Designing a nanobody against L-rhamnose mutarotase

Our target is a bacterial L-rhamnose mutarotase: MSLEVVAFKMQLNPGQSAEYKRRHDDIWPELSQALRDAGVIDYSIHLDDETNTLFAVMKRKTNHGLDELSNTDLMQRWWAHMADIMQTNPDNVPISTPLTNLFEL

We start from this nanobody, numbered sequentially along its chain: QVQLQESGGGLVQPGGSLRLSCAASGFTLSIYTMSWVRQAPGEGREWVSGIRPPFGSTDYADSVKGRFTIARDNVKNTLYLLMDSLKSDDTAVYYCAKILTSYGYRDLSRIDSWGQGTQVTVSS

Here is the predicted structure of the unmutated complex.
């Protein structure tokens, strides 16, 4: 099974770091399970407090099921739940920009 | 080098179906916003459909919604456009496009890379 590491950045609204952390600490168990079932192996999100930039790193199977997950009511409800504290597209999907992978030990 | 190579176009009757393919090389397709864009003869380019990372959220122009499906095969690094219920208005050259960010993904000026295009002709 082939694995890949992807990284991307998103934008948190000013002053929302504690709330962002709180909501992810309380991540819905169903969503957590759906991410693992879709082939996500590791997933971490980090904040640059100076710019409010969120940096995400995800390890996943190359044949992951995230495309299918994104169209589910579950994922869409999570995005709607998070949309008030971060920058999103009009459909609540977070605005994201991929980062170039330059090194892995 | 980033390369996008479309295929699967052809002549089809109204009501017919086609599947377009776009083979990507030089980058991992699944981490970028990808779009299909079309250009009918003598007209400007029109955004058709897009799929956004990291979760593969899809979107469609109103003119094709319910008839076209964007999909990707992450193992083959290939983007698809499944076109059903084709109409003469769908006649165009179809391009695969790579966009760096999901903000403004319908905005053709933000496209980073284009393929060479594949011709779709819908005629009776």
């Amino acid at each position: 099974m082939s694995l890949e590491v992807v990284a991307f950045k998103m934008q948190l609204n000013p002053g929302q770091s504690a709330e962002y952390k709180r909501r992810h600490d309380d991540i819905w168990p169903e969503l957590s399970q759906a991410l693992r079932d879709a082939g996500v192996i590791d997933y971490s999100i980090h904040l640059d407090d100076e710019t409010n930039t969120l940096f995400a790193v995800m390890k996943r199977k190359t044949n992951h099921g995230l495309d299918e997950l994104s169209n589910t009511d579950l994922m869409q409800r999570w995005w709607a739940h998070m949309a008030d504290i971060m920058q999103t597209n009009p459909d609540n999907v977070p605005i994201s920009t991929p980062l170039t992978n330059l090194f892995e030990l | 080098q980033v390369q996008l190579q479309e295929s699967g176009g052809g002549l089809v009757q109204p009501g017919g179906s086609l599947r377009l393919s776009c083979a990507a090389s030089g980058f991992t397709l699944s981490i970028y916003t990808m779009s299909w864009v079309r250009q009918a003869p003598g007209e400007g380019r029109e955004w058709v459909s897009g799929i956004r990372p990291p979760f593969g959220s899809t979107d469609y122009a109103d003119s094709v919604k319910g008839r076209f499906t964007i999909a990707r095969d992450n193992v083959k690094n290939t983007l698809y456009l499944l076109m059903d219920s084709l109409k003469s208005d769908d006649t165009a050259v179809y391009y695969c496009a790579k966009i760096l960010t999901s903000y403004g993904y319908r905005d053709l000026s933000r496209i980073d890379s284009w393929g060479q295009g594949t011709q779709v002709t819908v005629s009776s």

All structures and binding effects here are computed estimates that experiments would have to confirm.

We begin in the nanobody's CDR1 with two substitutions, Ile31 to Thr and Tyr32 to Ala. Both original residues rest on target Pro98, and Ile31 also touches target Val6. Predicted affinity is essentially unchanged. Thr31 keeps Val6, but neither position holds Pro98, suggesting that this packing contributes little. The starting sequence remains our working design, the one we build on.

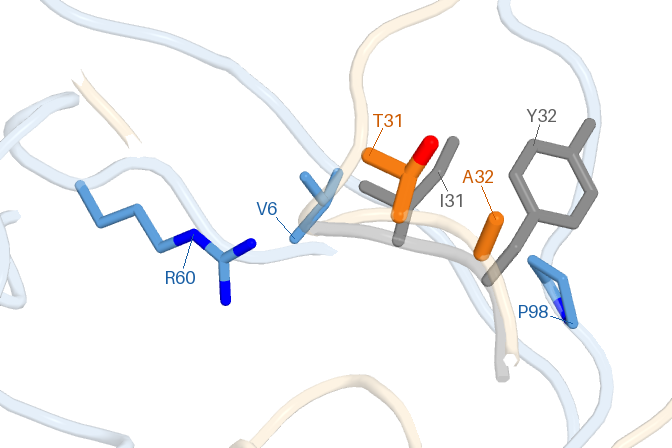
Ile31 to Thr and Tyr32 to Ala near target Val6, Arg60 and Pro98, with old side chains gray, new ones orange and target residues blue. The close-ups each come from a single predicted structure, whose polar contacts are dashed; a bond that most other predictions lack is treated as absent in the text.

In CDR3, we change Tyr105 to Phe, where the tyrosine grazes target Asn89. The predicted effect is neutral. Phenylalanine finds no lasting contact, so the hydroxyl seems dispensable, and the working design stays as it is.

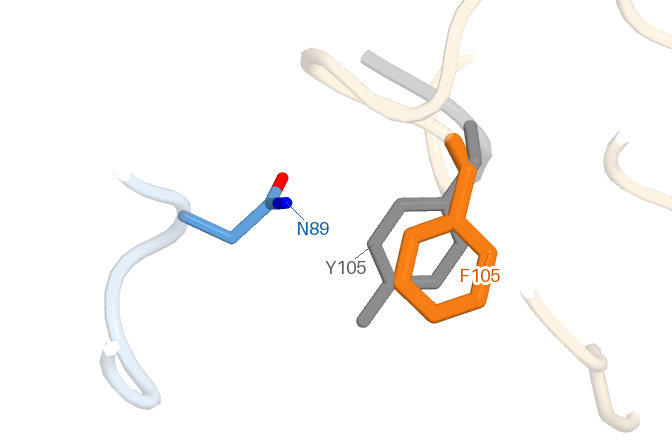
Tyr105 to Phe beside target Asn89.

Next comes Ser57 to Gln in CDR2, where serine lies against target Val93. Predicted binding is about the same. Glutamine adds packing against target Trp79 and a backbone hydrogen bond to Ser70, but these bring no evident gain, and we keep serine.

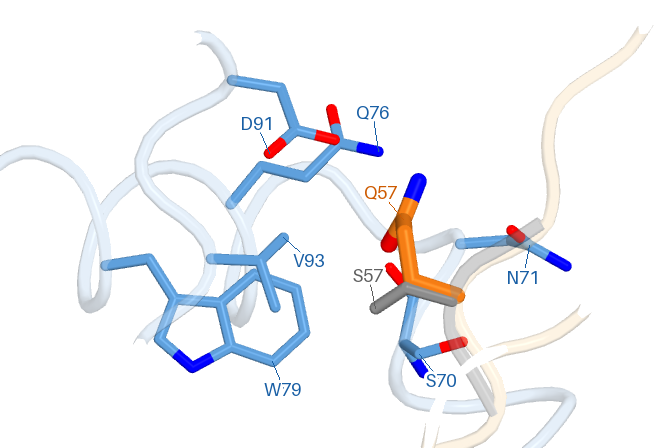
Ser57 to Gln near target Ser70, Trp79 and Val93.

Its neighbor only brushes target Asn71, and here we try Thr58 to His. Predicted affinity holds level. Histidine packs and hydrogen bonds with Asn71, while binder Ser30 loses its bond to target Arg60 and binder Arg72 its packing on target Asp67. Gains and losses may cancel; threonine stays.

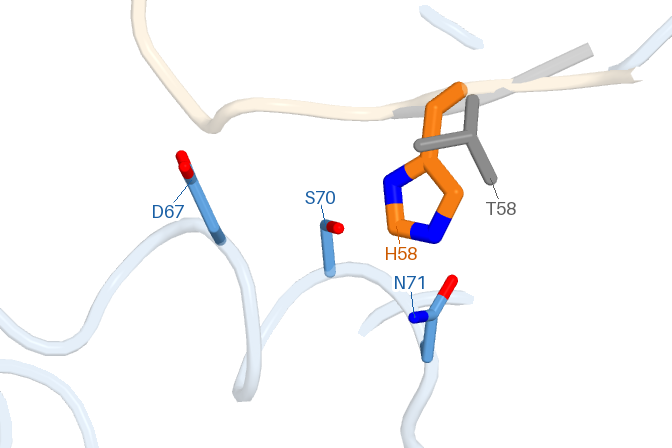
Thr58 to His near target Asp67, Ser70 and Asn71.

Now we pair Ser57 to Met with Tyr103 to Phe in CDR3. The old residues touch target Val93 and Ile95, respectively. Predicted affinity increases, and this becomes the working design. Met57 keeps Val93, reaches target Asn71 and Gln76, and bonds through its backbone to Ser70. Phe103 stays on Ile95. Binder Pro54 and Phe55 pick up target Trp79 and Met75, respectively, although Pro54 loses its bond to Arg60. A snugger CDR2 is a plausible explanation, but we cannot credit either substitution alone.

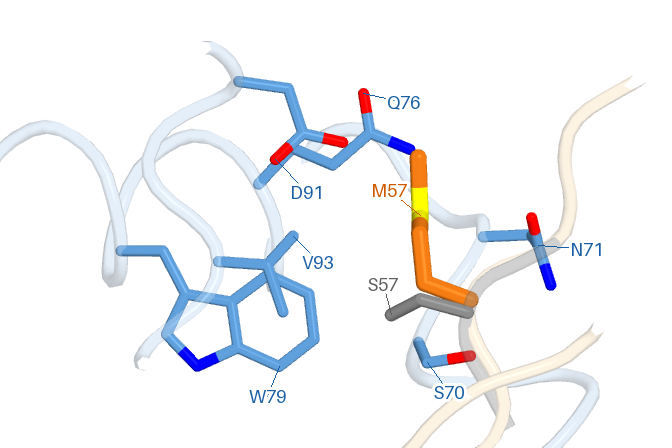
Ser57 to Met near target Ser70, Asn71, Gln76 and Val93.

We then combine Met57 to Gly with Ser102 to Asp. Met57 makes the contacts just described, while Ser102, in CDR3, hydrogen bonds to target Asn89 and the backbone of Ser96. Predicted binding is far weaker. No reliable bound arrangement emerges. Removing methionine's packing or adding a charge beside the target's backbone could be responsible, and we keep neither.

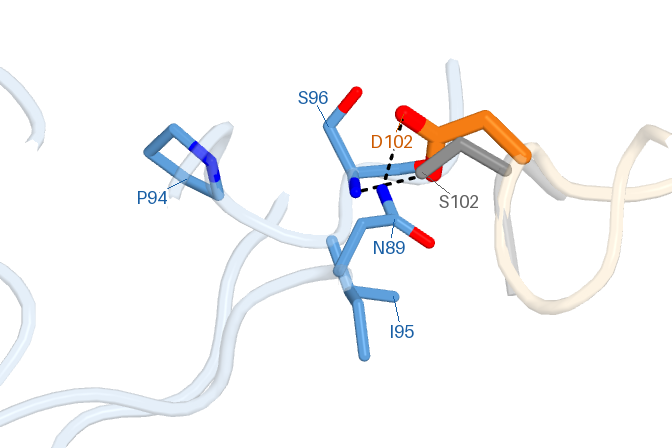
Ser102 to Asp near target Asn89 and Ser96.

Consider Phe55 to Trp together with Tyr105 to Arg. Phe55, in CDR2, sits in a largely hydrophobic target pocket that includes Leu35, Tyr43, Met58, Leu66, Met75 and Trp79; Tyr105 leans on target Asn89. The predicted effect is strongly negative, and the nanobody's placement becomes uncertain. Tryptophan may be too bulky, though arginine could share the blame. We discard the pair.

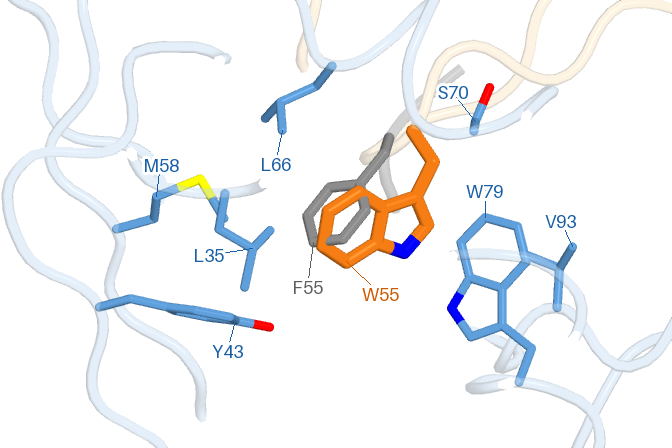
Phe55 to Trp among target Leu35, Tyr43, Met58, Leu66 and Trp79.

What about Arg52 to Phe? This CDR2 arginine forms a salt bridge with target Asp91 and touches Val93. Predicted affinity decreases. The ring finds no steady partner, and losing the charge pair is the likely cost, so arginine stays.

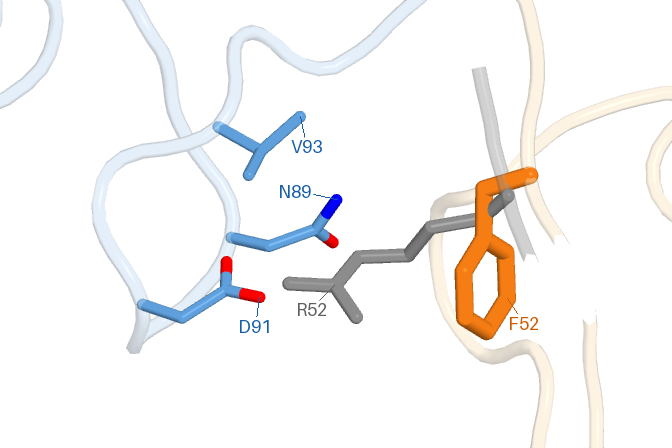
Arg52 to Phe near target Asn89, Asp91 and Val93.

Another variant joins Ser30 to Arg with Pro53 to Leu. Ser30, in CDR1, hydrogen bonds to target Arg60, while Pro53, in CDR2, skims target Val93, Pro94 and Ser96. Predicted affinity decreases sharply, leaving no dependable structure, and we drop both. Arginine might repel Arg60, or the loop might need proline for its shape.

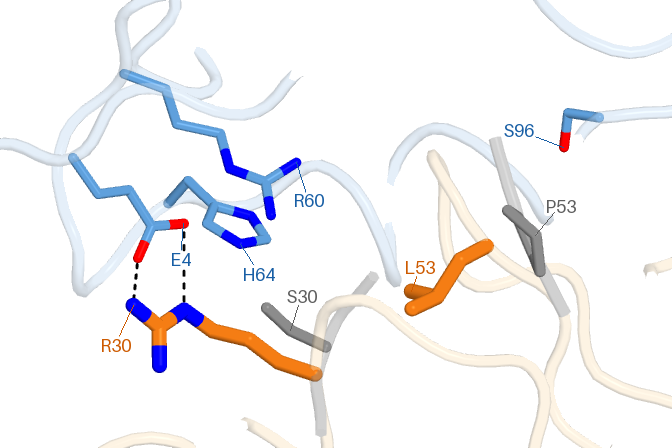
Ser30 to Arg and Pro53 to Leu near target Arg60, His64 and Ser96.

Back in CDR3, we try Phe103 to Glu, replacing a ring that rests on target Ile95. Predicted binding is stronger, so Glu103 enters the working design. Glutamate lies against the same isoleucine and gains no new partner. A ring appears unnecessary here, but the contacts do not explain the improvement.

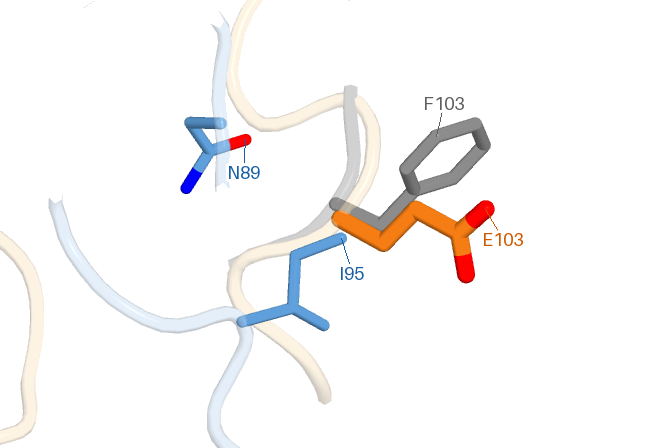
Phe103 to Glu beside target Asn89 and Ile95.

Now take Arg52 to Glu, reversing the charge that pairs with target Asp91. The predicted effect is large and negative. Glutamate still touches target Val93 and gains a hydrogen bond to Asn89, but its negative charge sits close to Asp91. Repulsion on top of a lost salt bridge would explain a steeper penalty than with phenylalanine. We retain arginine.

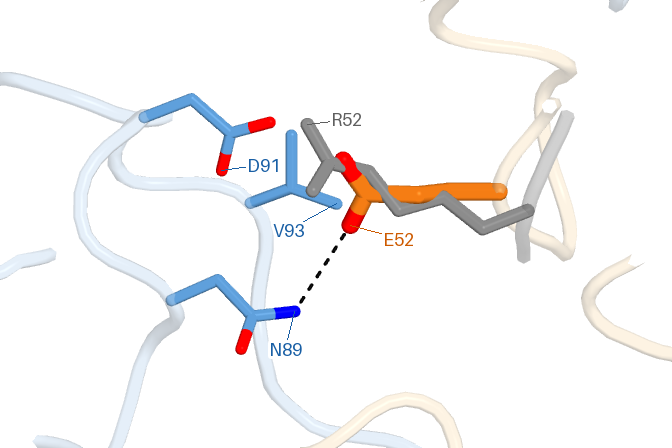
Arg52 to Glu near target Asn89, Asp91 and Val93.

Phe55 to Tyr adds a hydroxyl to the ring lying among target Leu35, Met58, Leu66, Met75 and Trp79. Predicted binding is weaker. Tyrosine hydrogen bonds to target Tyr43, and its backbone to Asp67 and Ser70, but it loses Leu35 and Met75. The new bonds probably fail to repay the lost packing and the burial of a polar group, so phenylalanine remains.

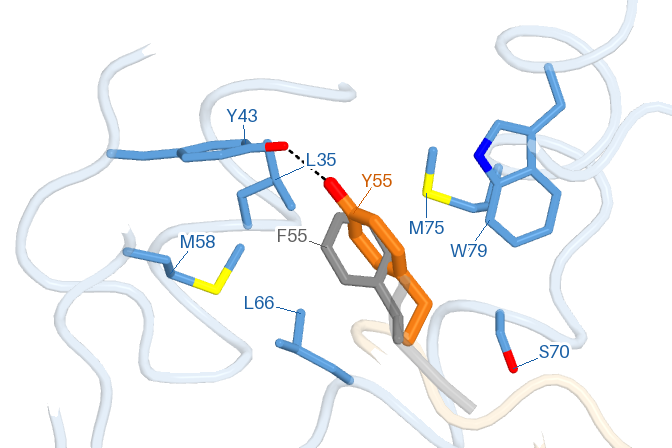
Phe55 to Tyr among target Leu35, Tyr43, Met75 and Trp79.

One position along, we change Gly56 to Tyr. The glycine's backbone hydrogen bonds to target Ser70 and Asn71. The predicted effect is positive, and we carry Tyr56 forward. It hydrogen bonds to target Arg60 and lies against His64 and Asp67. Binder Pro53, Pro54 and Phe55 gain backbone bonds to target Ser96, Arg60 and Ser70, respectively. Reaching new surface and anchoring the loop apparently outweigh the losses, which include binder Ser30's bond to Arg60.

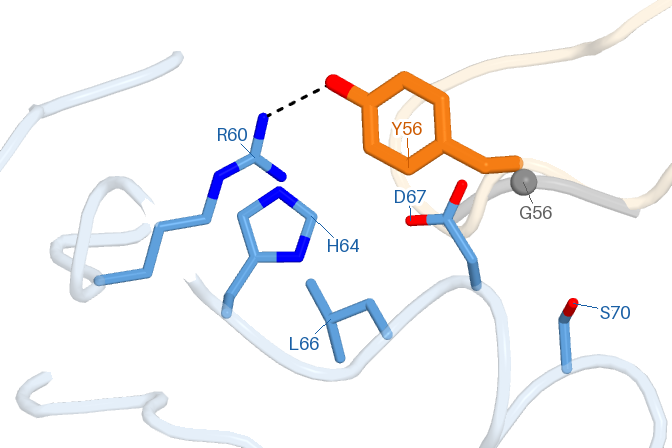
Gly56 to Tyr near target Arg60, His64 and Asp67.

We turn to Ser102 to Gly. This serine bonds through its backbone to target Asn89 and Ser96, and through its hydroxyl to the Ser96 backbone. Predicted affinity decreases greatly, and we set the variant aside. With no trustworthy complex to inspect, we can only infer that losing the hydroxyl, or loosening the loop, undoes this attachment.

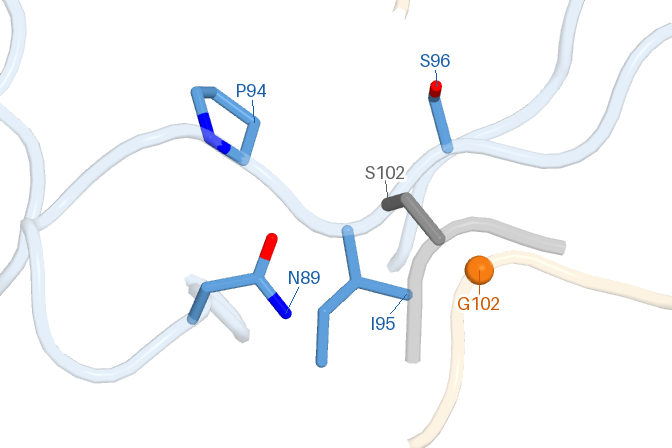
Ser102 to Gly, overlaid on the working design's pose, near target Asn89 and Ser96.

Ser102 to Tyr instead puts a large ring where serine meets target Asn89 and Ser96. Predicted binding is much weaker, with no convincing placement on the target. Tyrosine's hydroxyl is probably too far out to replace serine's, and its ring may crowd the site. Serine stays.

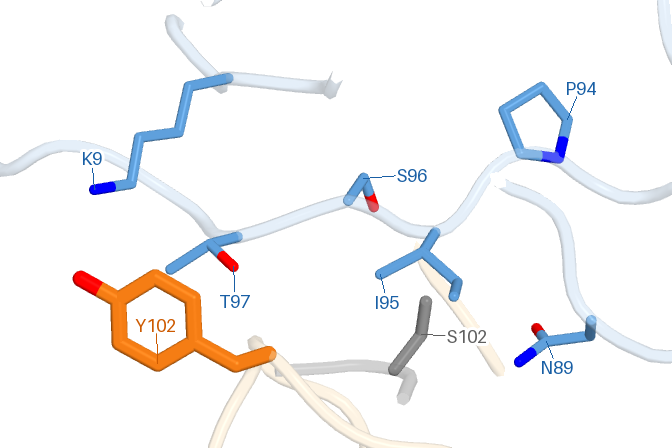
Ser102 to Tyr, overlaid on the working design's pose, near target Asn89, Ile95 and Ser96.

We next combine Phe55 to Trp with Ser102 to Thr, changing both the ring in the hydrophobic pocket and the partner of target Ser96. The predicted effect is heavily negative, and we adopt neither. The complex is poorly defined. Extra bulk at either site could be the cause, but neither substitution is tested alone.

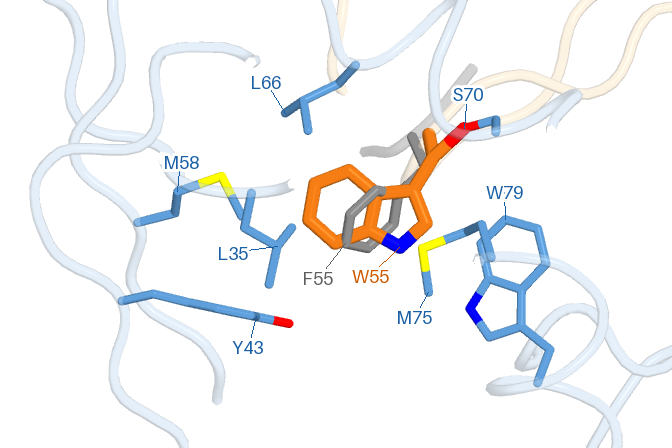
Phe55 to Trp among target Leu35, Met58, Met75 and Trp79.

Then we pair Pro54 to Gln with Ser102 to Thr. Pro54 rests on target Phe8 and bonds through its backbone to Arg60, while Ser102 holds target Asn89 and Ser96. Predicted affinity decreases steeply, without a credible binding geometry, so the working design stands. Threonine, shared with the previous variant, is a suspect, but losing proline's rigidity could also matter.

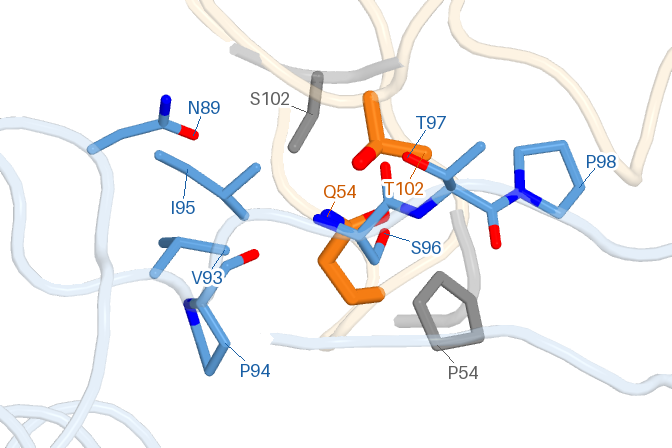
Pro54 to Gln and Ser102 to Thr, overlaid on the working design's pose, near target Asn89, Val93 and Ser96.

The best design therefore carries Gly56 to Tyr, Ser57 to Met and Tyr103 to Glu, and its predicted binding is far stronger than at the start: QVQLQESGGGLVQPGGSLRLSCAASGFTLSIYTMSWVRQAPGEGREWVSGIRPPFYMTDYADSVKGRFTIARDNVKNTLYLLMDSLKSDDTAVYYCAKILTSEGYRDLSRIDSWGQGTQVTVSS

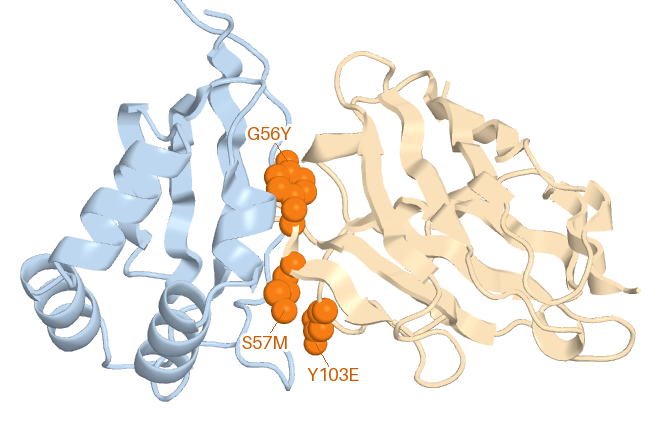
The final complex, with the target pale blue, the binder pale orange and side chains that differ from the start as orange spheres.

So what does this target want? The predictions favor an interface carried by CDR2 and CDR3. On the binder, that means a nonpolar Phe55 in the hydrophobic pocket, a positive Arg52 facing target Asp91, and a small, hydroxyl-bearing Ser102 against the backbone of target Ser96. Around these, they favor Tyr56 reaching target Arg60, glutamate at 103, and methionine at 57, though its benefit appears only within a pair.

They disfavor a hydroxyl on the ring at 55, phenylalanine or a negative charge at 52, and glycine or a bulky ring at 102. Tryptophan at 55, aspartate or threonine at 102, and replacing Pro53 or Pro54 also look risky, although that evidence comes only from paired substitutions.